Fitting a minibinder to a GIY-YIG domain

A tryptophan sits in a loop on the surface of our target, a GIY-YIG domain-containing protein from Paracoccaceae. The same loop carries an aspartate and an arginine, and the neighboring strands and helix add greasy side chains and a glutamate.

The target sequence: METYRGVEITDSYFTGHPSMIFSTLVRSISAICRFDRPVYLYYIGVASGYNHYSALARRIDQKKLEYQTTRMNLIYQSSSERNTRKLEADLVDHFQYIKADDRVWNSTGGGGGRRGSGPLFYLYLATSHAF

The starting binder, 70 residues long: MTIIEQLKARIALLHVLIHIMEVFMARVKAEGDSAQNQRLYKMWEKKRNLLKRNLKAVQKRLKEEEARNA

Folding the sequences together gives this model.
């Protein structure tokens, strides 16, 4: 586990078309957010850049401020912004409405955040483990 | 877990989350009234209010389930 900008960061992620990878991402997020590992809050978001360090730098600073994020979990990468944004929206909808998980910070149903130019797009899961 | 036990566990979680939001709100209020701090306060307040609405709904459902099992 690597530390970057004061939080733990993972460096492994899934790839693939949204229709093929969605259920895998649901399972991955669920495993990361098990209540018995006290994840108290989490946020599903998108960032872009040439690599995950440059893509996530501003997001890490923001999420440390917003929810005292302690880990930035990479979950998905694609060269397609559209595919990444679709997964973001579908995952947020799933955890907010299907799972009805009160820990989800996403207040708008996904698709938030500043649009990026790429070349790579990342789904990330910001988690707060300590309180 | 029974449905009643699940609802009670969710209520306990909601109380914890509401407390966390209120701690964040109090902390940023003590740090000053910068534009960033005002945005953070409003963001956490919005989430706290949503959590309170969820708490009320889950508490109502618990009462209904307890009455059904009485």
């Amino acid at each position: 586990m690597e530390t970057y900008r004061g939080v733990e960061i993972t460096d492994s992620y899934f790839t693939g078309h949204p229709s093929m990878i969605f259920s895998t991402l649901v399972r991955s997020i669920s495993a990361i957010c098990r209540f018995d590992r006290p994840v108290y809050l989490y946020y599903i978001g998108v960032a872009s850049g040439y690599n995950h360090y440059s893509a996530l730098a501003r997001r890490i600073d923001q999420k440390k401020l917003e929810y005292q994020t302690t880990r930035m979990n990479l979950i998905y990468q694609s060269s397609s912004e559209r595919n990444t944004r679709k997964l973001e929206a579908d995952l947020v909808d799933h955890f907010q409405y299907i799972k009805a998980d009160d820990r989800v910070w996403n207040s708008t149903g996904g698709g938030g955040g500043r649009r990026g130019s790429g070349p790579l797009f990342y789904l990330y899961l910001a988690t707060s483990h300590a309180f | 877990m029974t449905i009643i036990e699940q609802l009670k566990a969710r209520i306990a979680l909601l109380h914890v989350l509401i407390h966390i939001m209120e701690v964040f709100m109090a902390r940023v209020k003590a740090e000053g009234d910068s534009a960033q701090n005002q945005r953070l306060y409003k963001m956490w307040e919005k989430k706290r209010n949503l959590l309170k609405r969820n708490l009320k709904a889950v508490q109502k459902r618990l009462k209904e389930e307890e009455a059904r099992n009485a």

Every structure and outcome here is a model's prediction, and none has been checked by experiment.

The binder reaches the site with two helices. The first lies across the target's F35, Y40, L41 and F131. The second meets the target's L65 and E66, and both touch the loop running from D102 to the tryptophan, W105. Each variant changes the binder and is compared with the incumbent, the best design so far.

Introducing R10N+L40I is predicted to lower binding sharply. In the incumbent, R10 forms a salt bridge with the target's D102, and L40 rests against the target's L65 and E66. Asparagine gives up the charge, and isoleucine branches closer to the backbone. The model cannot place this variant with confidence, and either change could be responsible.

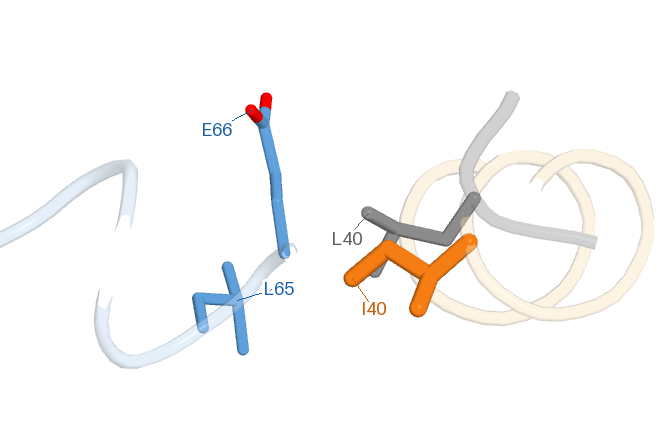
L40I beside the target's L65 and E66, with the old side chain gray, the new one orange and target residues blue. Here and below, any dashes link polar atoms that lie close in one sampled model; the description keeps to bonds found in a majority of the models.

The N54L variant loses predicted affinity. N54 donates a hydrogen bond to the target's D102, whereas leucine only grazes it. With just one change, the inference is fairly direct: this carboxylate prefers a polar partner.

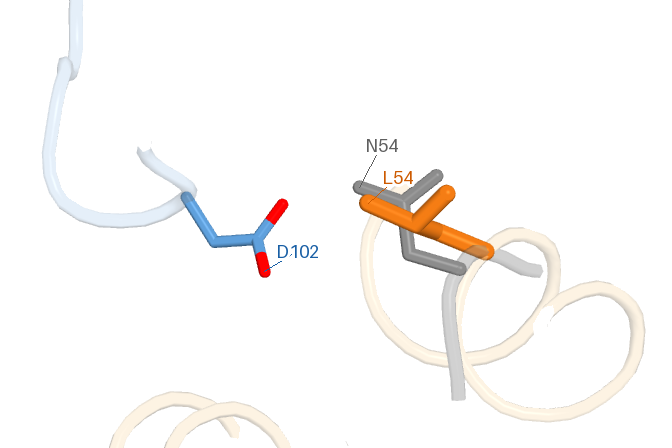
N54L beside the target's D102.

M21L+K46P probably leaves modelled binding about as tight as before. Leucine keeps methionine's contact with the target's W105 but loses L41, and position 46 has no lasting contact either way. Elsewhere, the binder's R39 pairs with the target's E66, and its K47 bonds to the backbone of D102. These gains may offset the loss, though proline remains a risky residue in a helix. The incumbent stays.

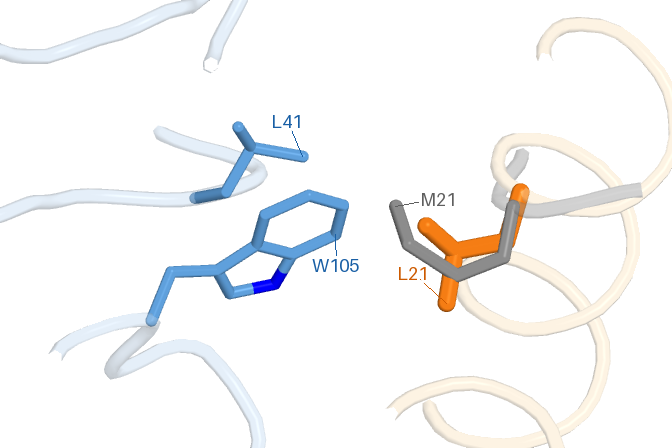
M21L with the target's L41 and W105.

The interface of L17I+F24W is predicted to be better than the incumbent's. Isoleucine keeps the contacts with the target's D102 and R103 and adds L41. At position 24, tryptophan keeps the target's L41 and Q68 and trades F131 for Y67 and W105. Its larger ring plausibly covers more of this patch, although the two changes arrive together. Both are carried forward.

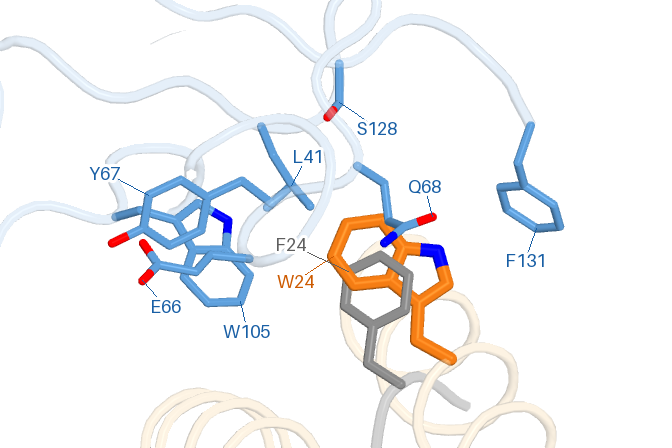
F24W among the target's L41, Y67, Q68, W105 and F131.

Introducing R27E+Q36H is expected to lower binding. R27 only brushes the target's Q68, and glutamate loses even that. Q36 lies against the target's L65, which histidine hardly reaches, and the binder's L40 loses L65 too. K47 gains a bond to the target's D102 backbone, but that apparently cannot make up for the looser cover over L65.

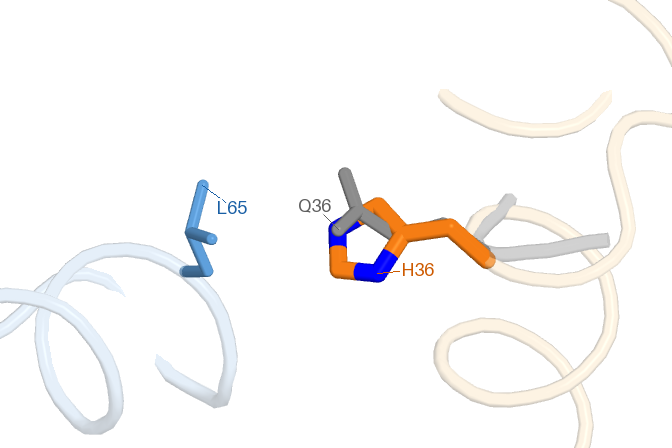
Q36H beside the target's L65.

The W44N+L51N variant loses a great deal of predicted affinity. W44 hydrogen bonds to the backbone of the target's E66 and presses against both E66 and W105. The much smaller asparagine scarcely meets either. Position 51 only skims the target's D102 before and after, so the missing ring is the likelier cause.

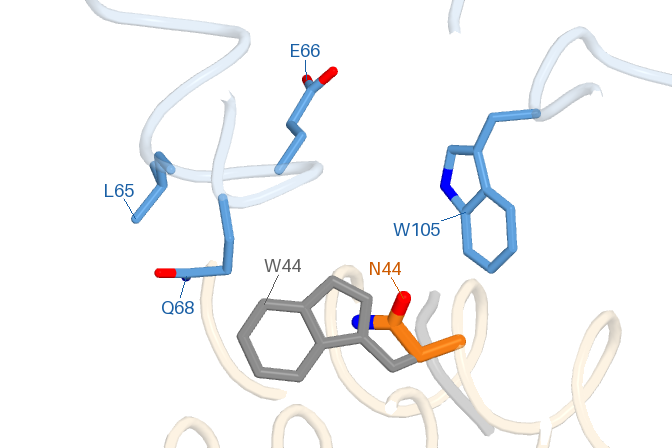
W44N with the target's L65, E66, Q68 and W105.

H19L probably leaves the binder holding on just as tightly in the model. Histidine has a glancing contact with the target's F131, and leucine has no regular partner. The binder's R39 again picks up the target's E66. Position 19 seems peripheral, and the incumbent stays.

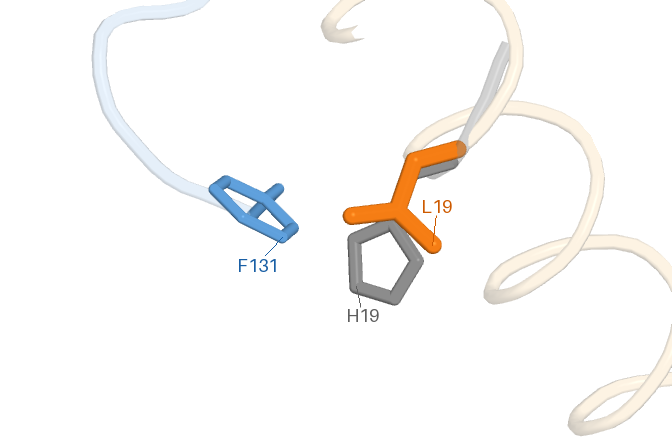
H19L near the target's F131.

The interface of L40M+K47F is predicted to be far worse than the incumbent's. Methionine replaces the leucine over the target's L65 and E66. Phenylalanine replaces a lysine that lies along the target's W105 and donates a hydrogen bond to the V104 backbone, something a phenyl ring cannot do. No reliable binding arrangement emerges, so we cannot divide the blame.

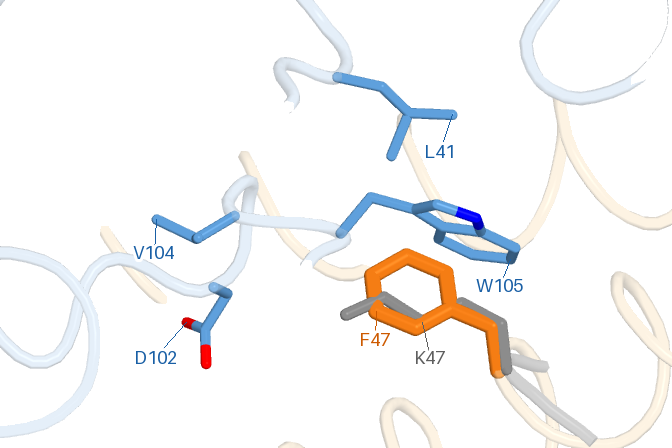
K47F with the target's L41, D102, V104 and W105.

Introducing L14A+I17L is expected to leave binding intact. Alanine gives up L14's contact with the target's D102, apparently at little cost. Leucine at 17 touches the same target residues as isoleucine: L41, D102 and R103. That hints that W24 supplied most of the earlier gain. The incumbent keeps L14 and I17.

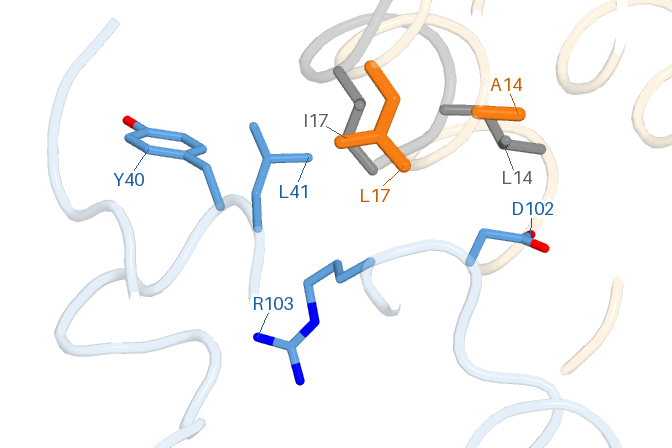
I17L and L14A with the target's Y40, L41, D102 and R103.

The R10S+L40Q variant suffers a large drop in predicted affinity. Serine cannot form R10's salt bridge with the target's D102, and glutamine puts a polar group where L40 meets the target's greasy L65. The model finds no dependable placement. These two positions have again changed together, so their effects remain entangled.

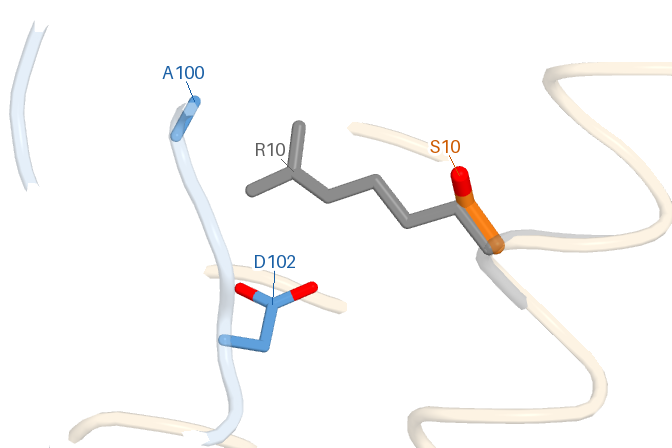
R10S near the target's A100 and D102, with the variant laid onto the earlier design's pose.

R27Y+L40Y probably leaves modelled binding much weaker. Position 27 loses its faint touch on the target's Q68, and the new tyrosine at 40 keeps the target's L65 but loses E66. The neighbors shift as well: the binder's W44 gains the target's L41 and Y67, while W24 loses Y67 and Q36 loses L65. The bulky ring at 40 may be disturbing how the helices sit.

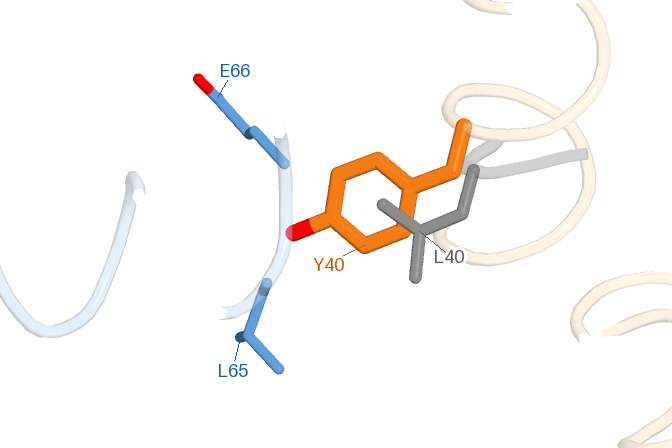
The binder's L40Y beside the target's L65 and E66.

The predicted interface of W44E+L51H falls far below the incumbent's. Glutamate removes the ring that spans the target's E66 and W105, and brings a negative charge toward E66. Histidine replaces a leucine that is only marginally in touch with the target's D102. The model cannot settle on a complex. Losing W44 is again the natural suspect, but position 51 has changed both times.

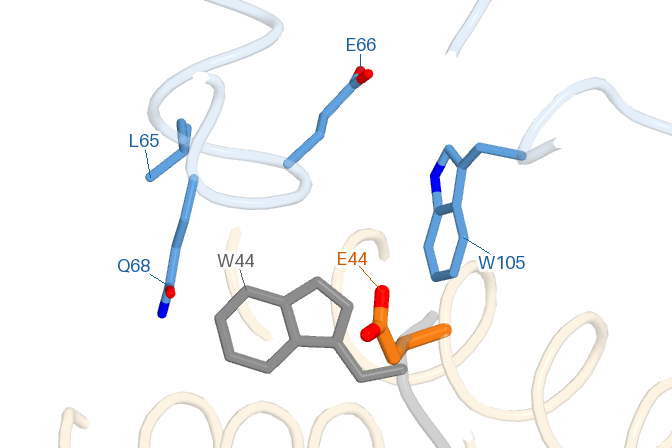
W44E with the target's L65, E66, Q68 and W105.

Introducing W24Y+L51A is predicted to lower binding. Of tryptophan's four target partners, L41, Y67, Q68 and W105, tyrosine keeps only Q68. Alanine at 51 loses its slight contact with the target's D102, and the binder's W44 no longer presses on E66. The pattern suggests that position 24 benefits from the breadth of tryptophan's double ring.

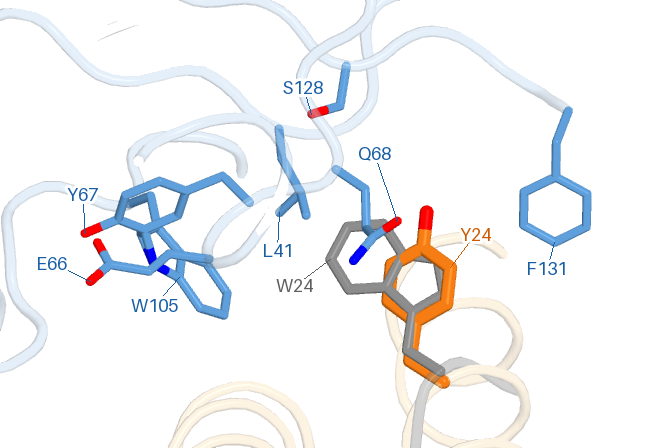
W24Y among the target's L41, Y67, Q68, W105 and F131.

The R27T+K47F variant loses much of its predicted affinity, and its position on the target is uncertain. R27 has little contact to give up, whereas K47 engages the target's V104 backbone and W105. Phenylalanine at 47 has now accompanied two large losses with different companions, which points toward it without isolating it.

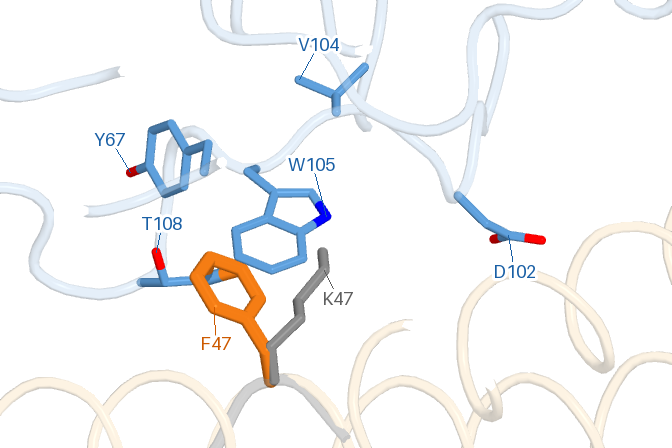
K47F with the target's Y67, D102, V104, W105 and T108.

V16L+N54R probably leaves the binder gripping more tightly in the model. Leucine, like valine, sits against the target's Y40. Arginine turns the hydrogen bond to the target's D102 into a salt bridge, and the binder's R10 now also packs against that aspartate. A benefit from the added charge would fit the N54L result, though the larger leucine at 16 may contribute. Both changes are carried forward.

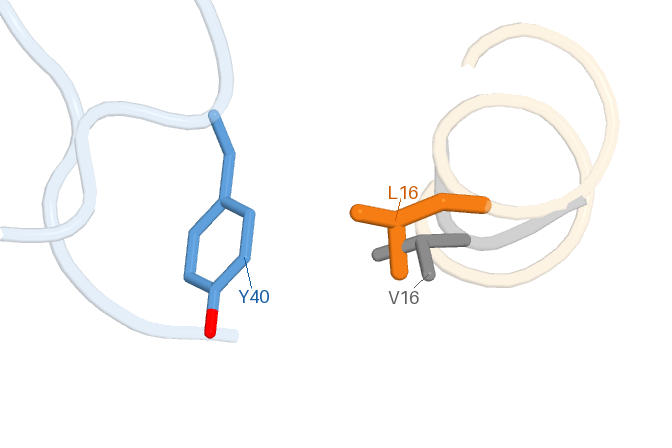
V16L beside the target's Y40.

The interface of K47R is predicted to improve on the incumbent's. In this incumbent, K47 still lies against the target's W105 but no longer bonds to the V104 backbone. Arginine makes both contacts. Its longer reach and extra hydrogen bond donors plausibly explain this, and its flat, charged end suits an aromatic neighbor. This change is kept.

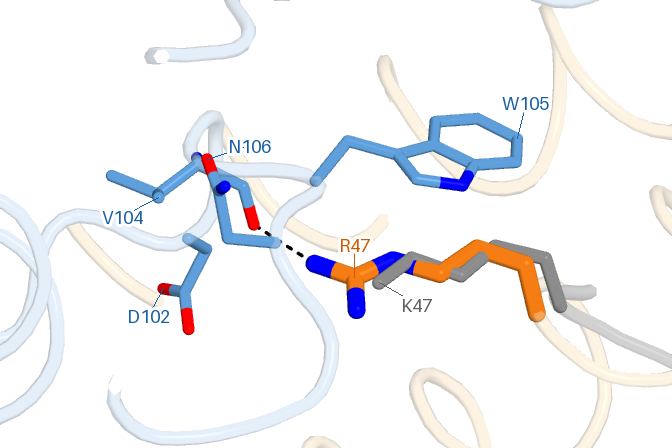
K47R with the target's D102, V104, W105 and N106.

The best design therefore carries V16L+L17I+F24W+K47R+N54R. It is predicted to bind far better than the starting design, and the model is confident in its interface.

Its sequence: MTIIEQLKARIALLHLIIHIMEVWMARVKAEGDSAQNQRLYKMWEKRRNLLKRRLKAVQKRLKEEEARNA

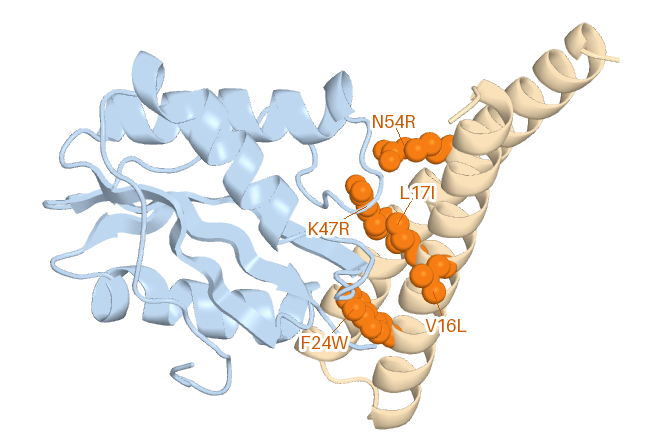
The whole final complex, with the target pale blue, the binder pale orange and side chains that differ from the start as orange spheres.

The predictions favor a binder that surrounds the target's W105 and supplies positive charge to its D102. Around W105, that means tryptophans at binder positions 24 and 44, a greasy side chain at 21, and an arginine at 47 that also bonds to the target's V104 backbone. At D102, it means arginines at 10 and 54. The binder's L40 covers the target's L65 and E66, with M43 and R39 also meeting E66. Hydrophobic residues at binder positions 13, 16, 17 and 20 cover the target's F35, Y40, R103 and F131, while positions 14, 19 and 46 appear more forgiving.

The predictions argue against leucine at 54, phenylalanine at 47, tyrosine at 24, and replacing R10, L40 or W44. Only the first of these warnings rests on a single change, so the others deserve more caution.